# Fitting a helical minibinder to a SPOR domain protein

The target is a SPOR domain-containing protein from Flavobacteriaceae: MNKNDTDSDRYKVQIYSGNRSGAYDAQEEFSSSFGNWDPSMQYETPNFKIWAGNFRTRLEADRALKKIKKKFPNAFIFKPKKS

The starting design is a 94-residue minibinder: SNAALAAAQLKVADSFLERLEALVKGFPDAEKLVREMRRMRREAAKKGTPAAMERLMISFDSRLDSIKRNTDKKTASRIQNAFDNATTAFVDLE

Structure prediction before any mutation:
Amino acid sequence: MNKNDTDSDRYKVQIYSGNRSGAYDAQEEFSSSFGNWDPSMQYETPNFKIWAGNFRTRLEADRALKKIKKKFPNAFIFKPKKS
Amino acid sequence: SNAALAAAQLKVADSFLERLEALVKGFPDAEKLVREMRRMRREAAKKGTPAAMERLMISFDSRLDSIKRNTDKKTASRIQNAFDNATTAFVDLE
Repeated sequence: MNKNDTDSDRYKVQIYSGNRSGAYDAQEEFSSSFGNWDPSMQYETPNFKIWAGNFRTRLEADRALKKIKKKFPNAFIFKPKKS
Repeated sequence: SNAALAAAQLKVADSFLERLEALVKGFPDAEKLVREMRRMRREAAKKGTPAAMERLMISFDSRLDSIKRNTDKKTASRIQNAFDNATTAFVDLE
């Protein structure tokens, strides 16, 4: 009812998936390496994940991913599932 | 140069369209949507600028889910992979 579709149509980059301690470390490393694409922590049992960015197009996400992979080689683009 | 970049970008778009056409073969509604993308490619080529090529790739992005929905799960996954490879190649030209 109050749901807005804007965020569900956006691309994000996952930079980490694992335990809570590792997620905090990844979030801090990301923030110190990049001045934008505000990382957020998500819990998807059993993993803590760090998601960066909020891209309107795949091209914008790919440009960011090219830079992000220099520090986070396993990062990938995805669309969060709409619920 | 801008003309050389636009030509390279168009080759990336064409490689994707060729792969997409092969993947959607046998899915008539998906084939119809891909023919519309061919028309959009022709219009972008007339302009011949990197900006027009970027708009073309964005238009492909916006239509991808519709095309995928008109195929099956296996084909939809292959379509997505082909598009992901195309956008990576497109950005690598920059």

The site centers on a helical stretch of the target, where hydrophobic Leu59 sits among charged Arg58, Asp62, Arg63 and Lys66, with Tyr11 and Thr57 on loops nearby. The binder meets the target with Glu54, Ile58, Asp61 and Asp65 on helix 3, with Phe83, Asp84, Thr87, Phe90, Val91 and Asp92 on helix 4, and with Glu94 at its tail.

All structures and outcomes here are computed, not measured. Each variant is built on the best design so far, the current lead, and compared with it.

## Helix 4 and the tail

With threonine 87 changed to glutamate, predicted association is strongly disfavored relative to the starting design. The threonine rests against the target's Arg58 and Leu59 and hydrogen bonds to Asp62, whereas the variant finds no reliable binding position. A longer, negative side chain probably both crowds this spot and repels Asp62.

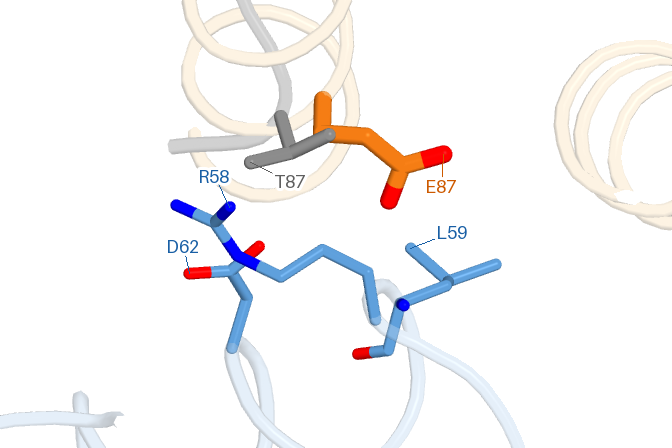
Threonine 87 (old side chain, gray) to glutamate (new, orange), with target Arg58, Leu59 and Asp62 in blue. Each close-up shows one of several predicted models, with close polar atoms joined by dashes; the description keeps to bonds found in a majority of the models.

Were the binder to change glutamate 94 to methionine, the expected result would be a large loss of binding. The glutamate forms a salt bridge with the target's Arg63, which neutral methionine cannot do, and the modelled complex becomes uncertain. Even a terminal residue, it seems, can help anchor a binder.

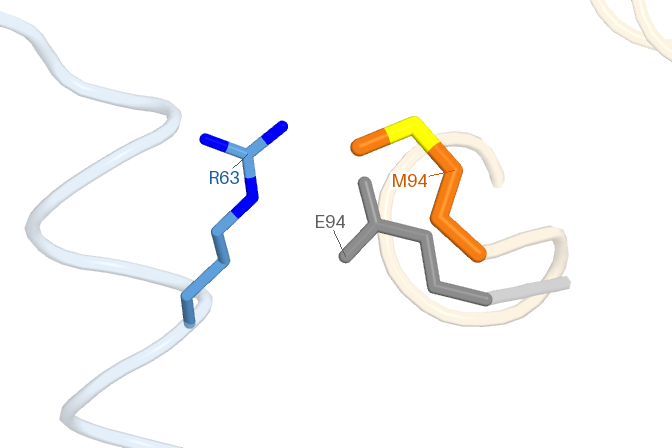
Glutamate 94 to methionine, beside target Arg63.

If the binder changes phenylalanine 90 to aspartate, its engagement is predicted to be badly impaired. The ring lies against the target's Leu59, and with aspartate no convincing complex emerges. A small charged group, which prefers water, is presumably poor cover for a leucine.

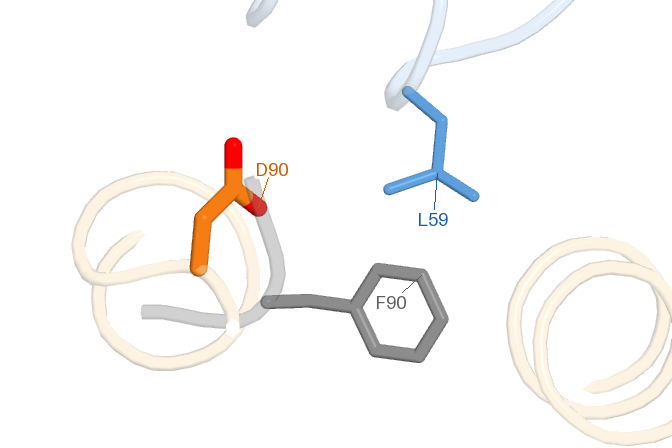
Phenylalanine 90 to aspartate, laid onto the earlier design's pose, with target Leu59.

Phenylalanine 83 to leucine is worth a look, because it weakens modelled binding. The ring leans on the target's Arg58, while leucine keeps no lasting contact with the target. Hydrophobicity alone appears insufficient here, perhaps because arginine pairs well with a broad, flat ring.

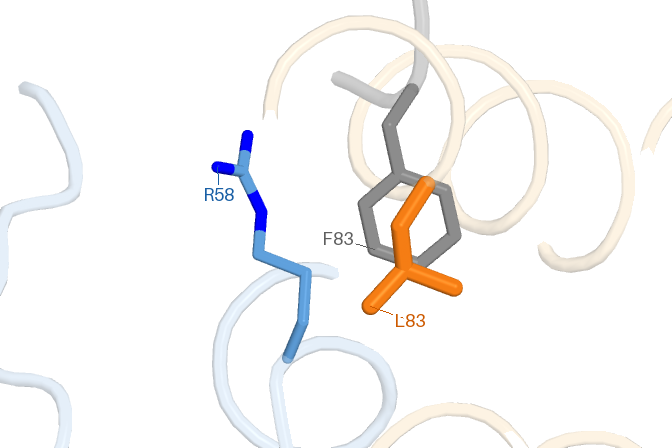
Phenylalanine 83 to leucine, beside target Arg58.

For the binder carrying aspartate 84 to asparagine, predicted association is favored over the current lead. Both side chains sit against the target's Arg58, but a hydrogen bond replaces the salt bridge. One possible reason for the gain is that a neutral amide is easier to take out of water than a carboxylate. The edit is carried forward.

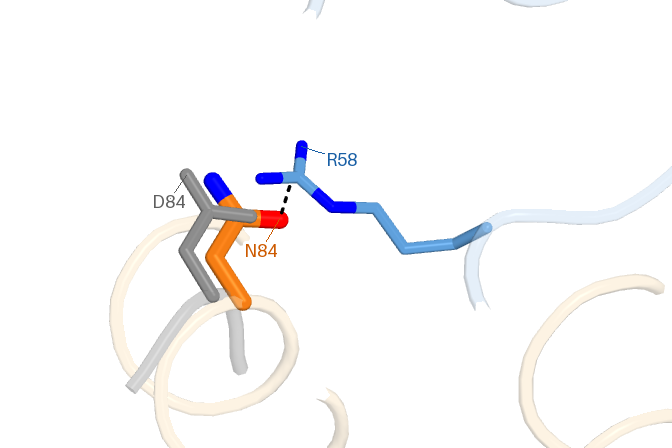
Aspartate 84 to asparagine, beside target Arg58.

Changing glutamate 94 to glutamine would be expected to reduce binding. The salt bridge with the target's Arg63 becomes a hydrogen bond, and the binder's Asp61 stops resting against the target's Tyr11. The acid-to-amide swap that helps at position 84 does not transfer to the tail, where the charge itself seems to matter.

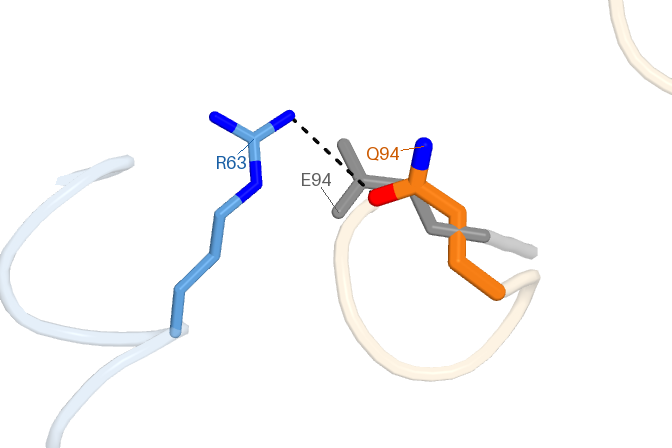
Glutamate 94 to glutamine, beside target Arg63.

If threonine 87 goes to serine, the prediction is enhanced engagement. Serine keeps the hydrogen bond to the target's Asp62 but, lacking a methyl group, gives up contact with Arg58 and Leu59. This suggests a tight spot that suits a hydroxyl with little bulk around it. Ser87 joins Asn84 in the current lead.

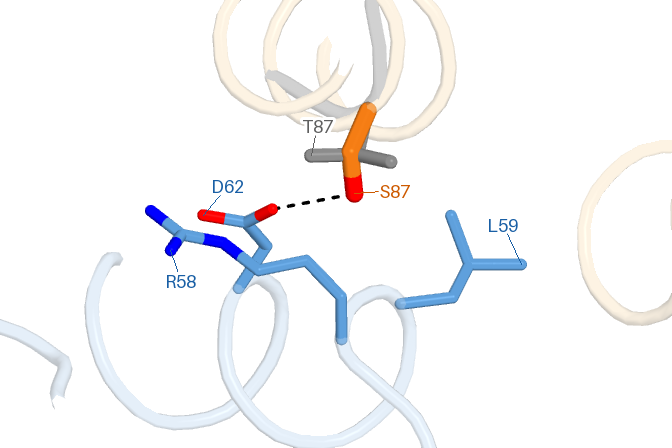
Threonine 87 to serine, with target Arg58, Leu59 and Asp62.

## Around the target's Arg58

Aspartate 61 to glutamate, paired with phenylalanine 83 to tyrosine, deserves a look because it improves computed binding. Glu61 keeps the hydrogen bonds to the target's Tyr11 and Arg58 backbone, and its longer chain also nestles against Tyr11, Thr57 and Arg58. Tyr83 leans on Arg58 as phenylalanine does. The added reach may explain the gain, but neither edit is tested alone. Both are kept.

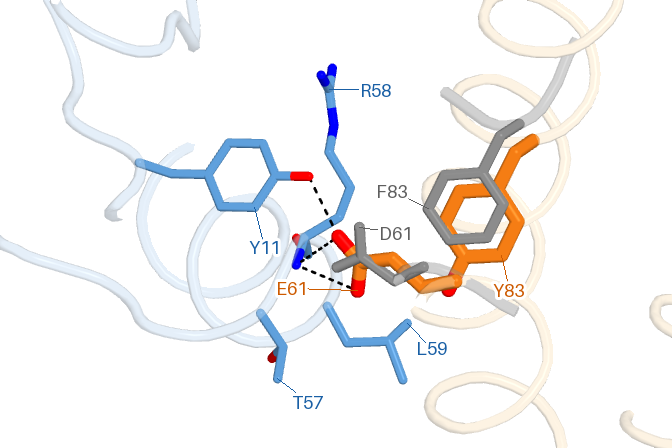
Aspartate 61 to glutamate and phenylalanine 83 to tyrosine, with target Tyr11, Thr57, Arg58 and Leu59.

With tyrosine 83 changed to lysine, modelled association falls far behind the current lead. A flexible, positive side chain replaces the ring next to the target's positive Arg58, and the binder no longer docks convincingly. Repulsion probably adds to the cost of losing the ring, already seen with leucine.

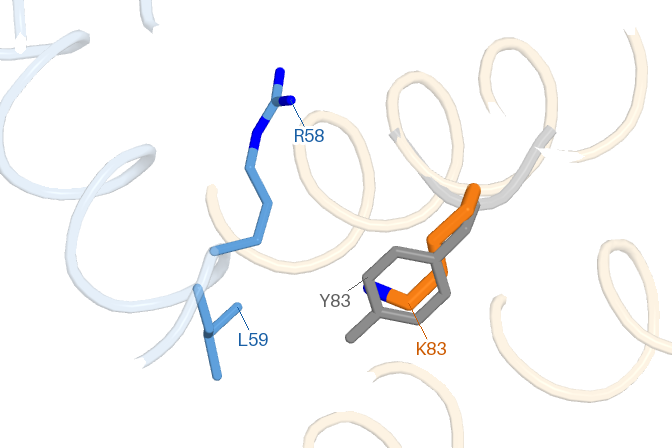
Tyrosine 83 to lysine, with target Arg58 and Leu59.

## Along the target's charged helix

Were aspartate 92 changed to serine, predicted binding would drop. The aspartate makes a salt bridge with the target's Lys66, which serine only grazes. A short, neutral hydroxyl seems unable to replace that attraction.

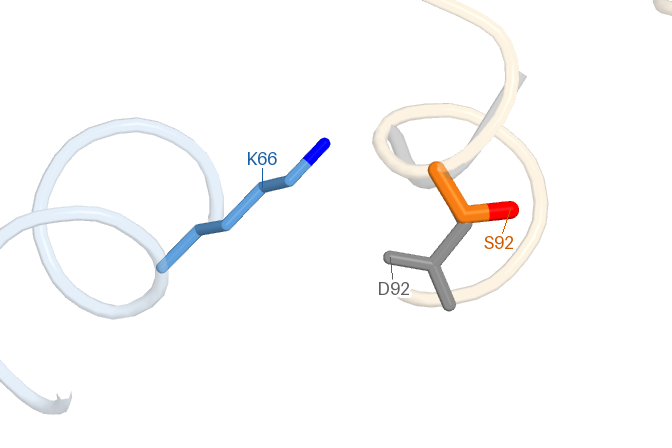
Aspartate 92 to serine, beside target Lys66.

If the binder takes on glutamate 54 to aspartate and valine 91 to tryptophan, its engagement is expected to suffer greatly. In the current lead, Glu54 pairs with the target's Arg63, and Val91 sits against Asp62 and Arg63. The variant cannot be placed reliably. The shorter acid may not reach, or the tryptophan may not fit, but the two effects cannot be separated.

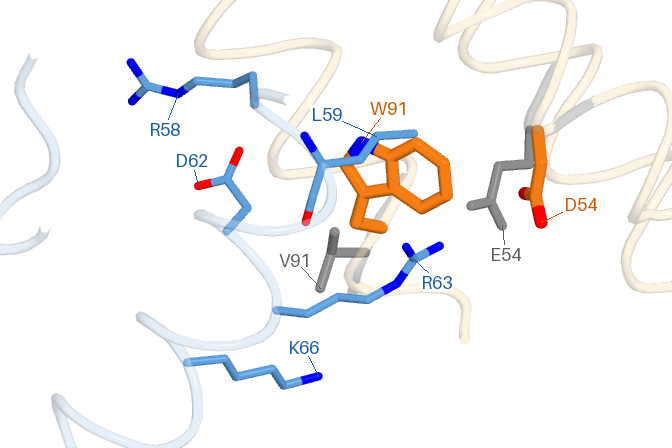
Glutamate 54 to aspartate and valine 91 to tryptophan, laid onto the earlier design's pose, with target Arg58, Leu59, Asp62, Arg63 and Lys66.

For the binder carrying glutamate 61 to lysine and asparagine 84 to tyrosine, predicted association is heavily disfavored. Both original residues touch and hydrogen bond to the target's Arg58, and without them no dependable complex appears. A positive charge near that arginine could be responsible, as could a bulky ring in place of a compact amide.

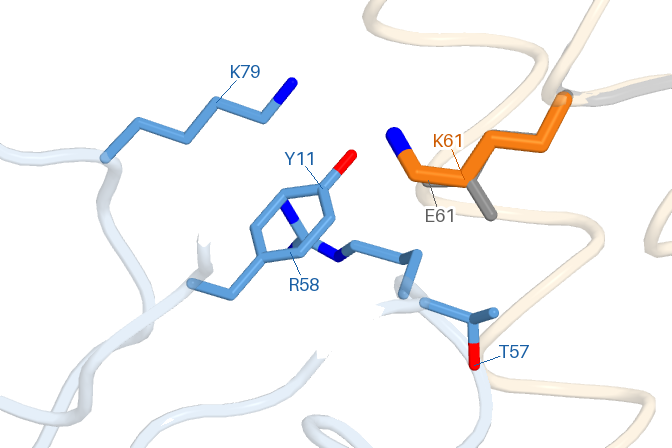
Glutamate 61 to lysine, laid onto the earlier design's pose, with target Tyr11, Thr57, Arg58 and Lys79.

## Facing the target's Asp62

Changing serine 87 to asparagine would bring a large loss in computed binding. Asparagine keeps the hydrogen bond to the target's Asp62, adds one to the Arg58 backbone and presses against Arg58 and Leu59. The binder's Glu54 and Ile58 also gain contact with Leu59. These added contacts do not explain the loss, though crowding is a possibility.

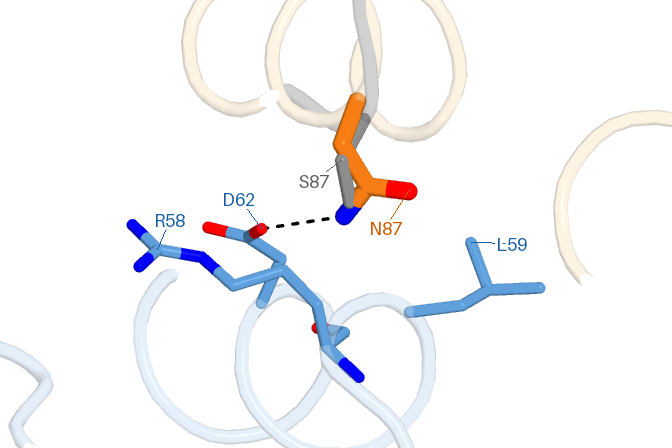
Serine 87 to asparagine, with target Arg58, Leu59 and Asp62.

If serine 87 returns to threonine, engagement is predicted to weaken. The hydrogen bond to the target's Asp62 stays, contact with Arg58 and Leu59 comes back, and the binder's Glu54 touches Leu59 again. Serine thus beats threonine in two different backgrounds, a reminder that more contact need not mean a better fit.

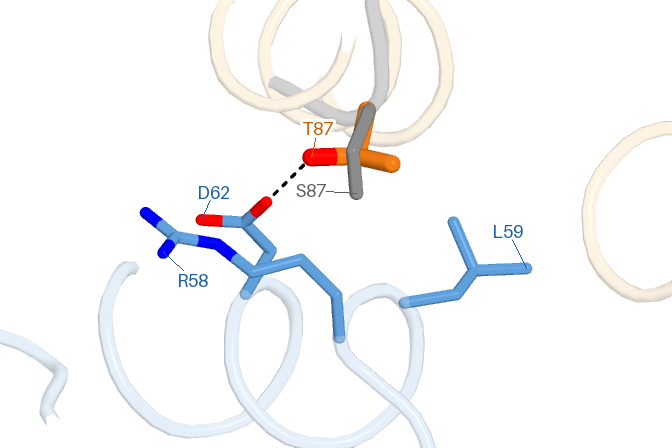
Serine 87 to threonine, with target Arg58, Leu59 and Asp62.

## Across the target's Leu59 and Arg63

Glutamate 54 to arginine, together with isoleucine 58 to proline, merits a look because it sharply impairs modelled binding. The binder's Glu54 forms a salt bridge with the target's Arg63 and its Ile58 rests on the target's Thr57, while the variant has no well-defined placement. Arginine may repel Arg63 and proline may distort helix 3; either could be enough.

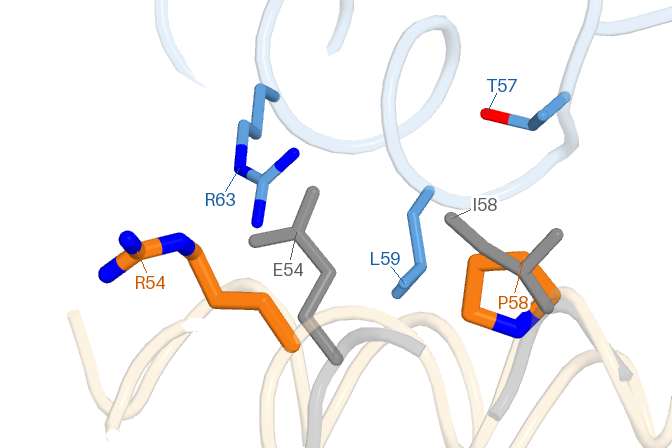
Glutamate 54 to arginine and isoleucine 58 to proline, laid onto the earlier design's pose, with target Thr57, Leu59 and Arg63.

With phenylalanine 90 changed to tryptophan and glutamate 94 to aspartate, predicted association is far less favorable than for the current lead. Trp90 still covers the target's Leu59, and Asp94 still pairs with Arg63. Elsewhere, the binder's Glu61 trades its hydrogen bond to Tyr11 for one to the Leu59 backbone, its Ile58 leaves Thr57, and its Val91 meets Lys66. Together, the resized side chains seem to shift how the binder sits.

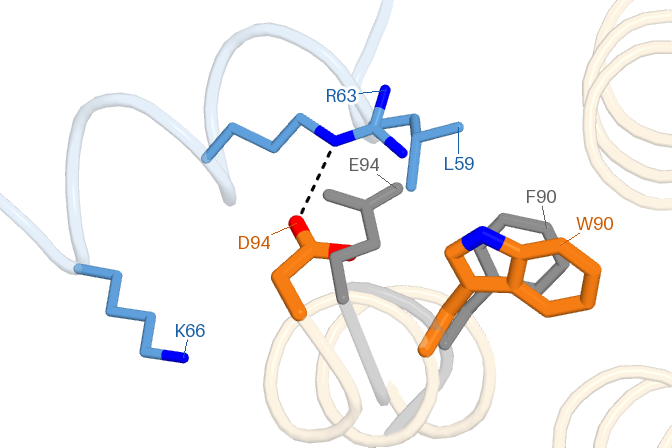
Phenylalanine 90 to tryptophan and glutamate 94 to aspartate, with target Leu59, Arg63 and Lys66.

Were the binder to take on glutamate 54 to isoleucine and phenylalanine 90 to tryptophan, expected binding would fall steeply. The original residues engage the target's Arg63 and Leu59, respectively, but the variant settles into no trustworthy arrangement. Isoleucine cannot form the salt bridge, and tryptophan may be too large, although it is never tested by itself at this position.

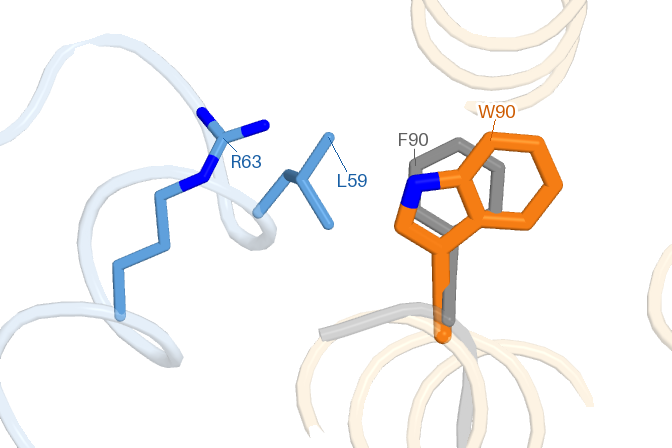
Phenylalanine 90 to tryptophan, with target Leu59 and Arg63.

## The target's Lys66 and Tyr11

If aspartate 92 goes to tryptophan, the prediction is impaired engagement. The ring lies against the target's Lys66 in place of the salt bridge, and the binder's Thr88 gains a hydrogen bond to the target's Asp62. Neither appears to make up for the missing charge, in line with the serine result at position 92.

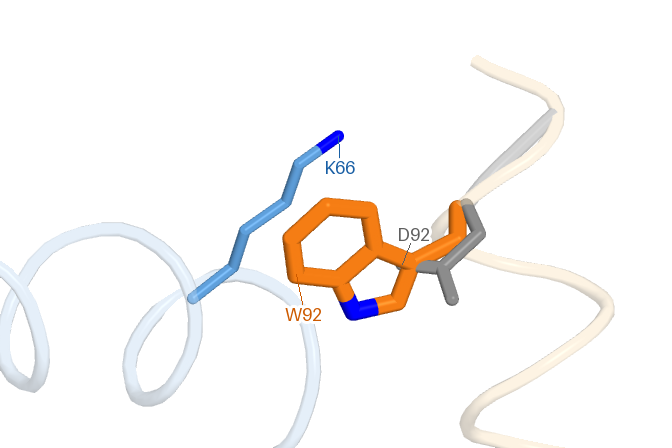
Aspartate 92 to tryptophan, beside target Lys66.

Glutamate 61 to alanine is instructive, because it greatly weakens predicted binding. Glutamate fits against the target's Tyr11, Thr57 and Arg58, hydrogen bonding to the tyrosine and the arginine's backbone. Alanine holds no consistent contact, and although the binder's Glu54 picks up the target's Leu59, the result points to Glu61 as an anchor.

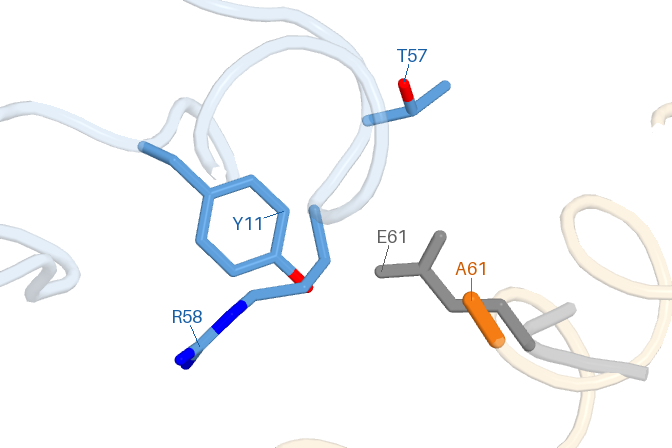
Glutamate 61 to alanine, with target Tyr11, Thr57 and Arg58.

## The whole interface

The best design overall carries aspartate 61 to glutamate, phenylalanine 83 to tyrosine, aspartate 84 to asparagine and threonine 87 to serine. It is predicted to bind far better than the starting design, with a confidently modelled interface.

Its sequence is: SNAALAAAQLKVADSFLERLEALVKGFPDAEKLVREMRRMRREAAKKGTPAAMERLMISFESRLDSIKRNTDKKTASRIQNAYNNASTAFVDLE

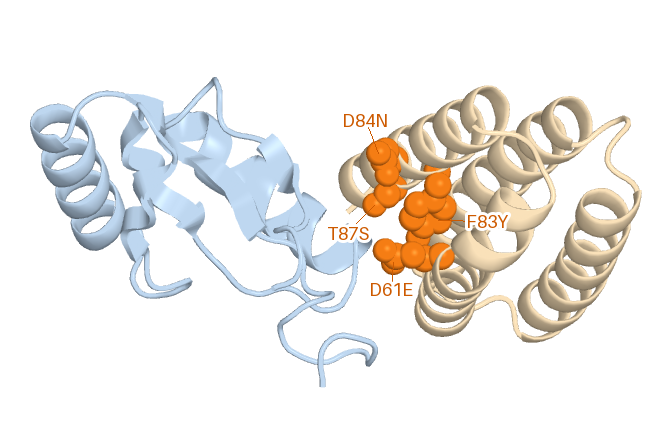
The final complex, with the target pale blue, the binder pale orange and side chains that differ from the start as orange spheres.

Around the target's Arg58, the predictions favor a binder with glutamate at position 61 to reach the arginine's backbone and Tyr11, an aromatic ring at 83 and a neutral asparagine at 84. At 87, facing the target's Asp62, they favor a small hydrogen bond donor: serine outperforms every larger residue tried.

They also favor aspartate at 92 for the target's Lys66, glutamate at 94 for Arg63 and phenylalanine at 90 over Leu59. The binder's Glu54, Ile58 and Val91 look worth keeping too, though that evidence comes only from paired edits.

The changes to avoid, as modelled, are neutralizing the acids at 92 and 94, cutting back the side chain at 61, removing the rings at 83 and 90, and adding bulk at 87. Positive charges facing the target's arginines, tryptophan at 90 or 91, and proline within helix 3 are probable liabilities as well.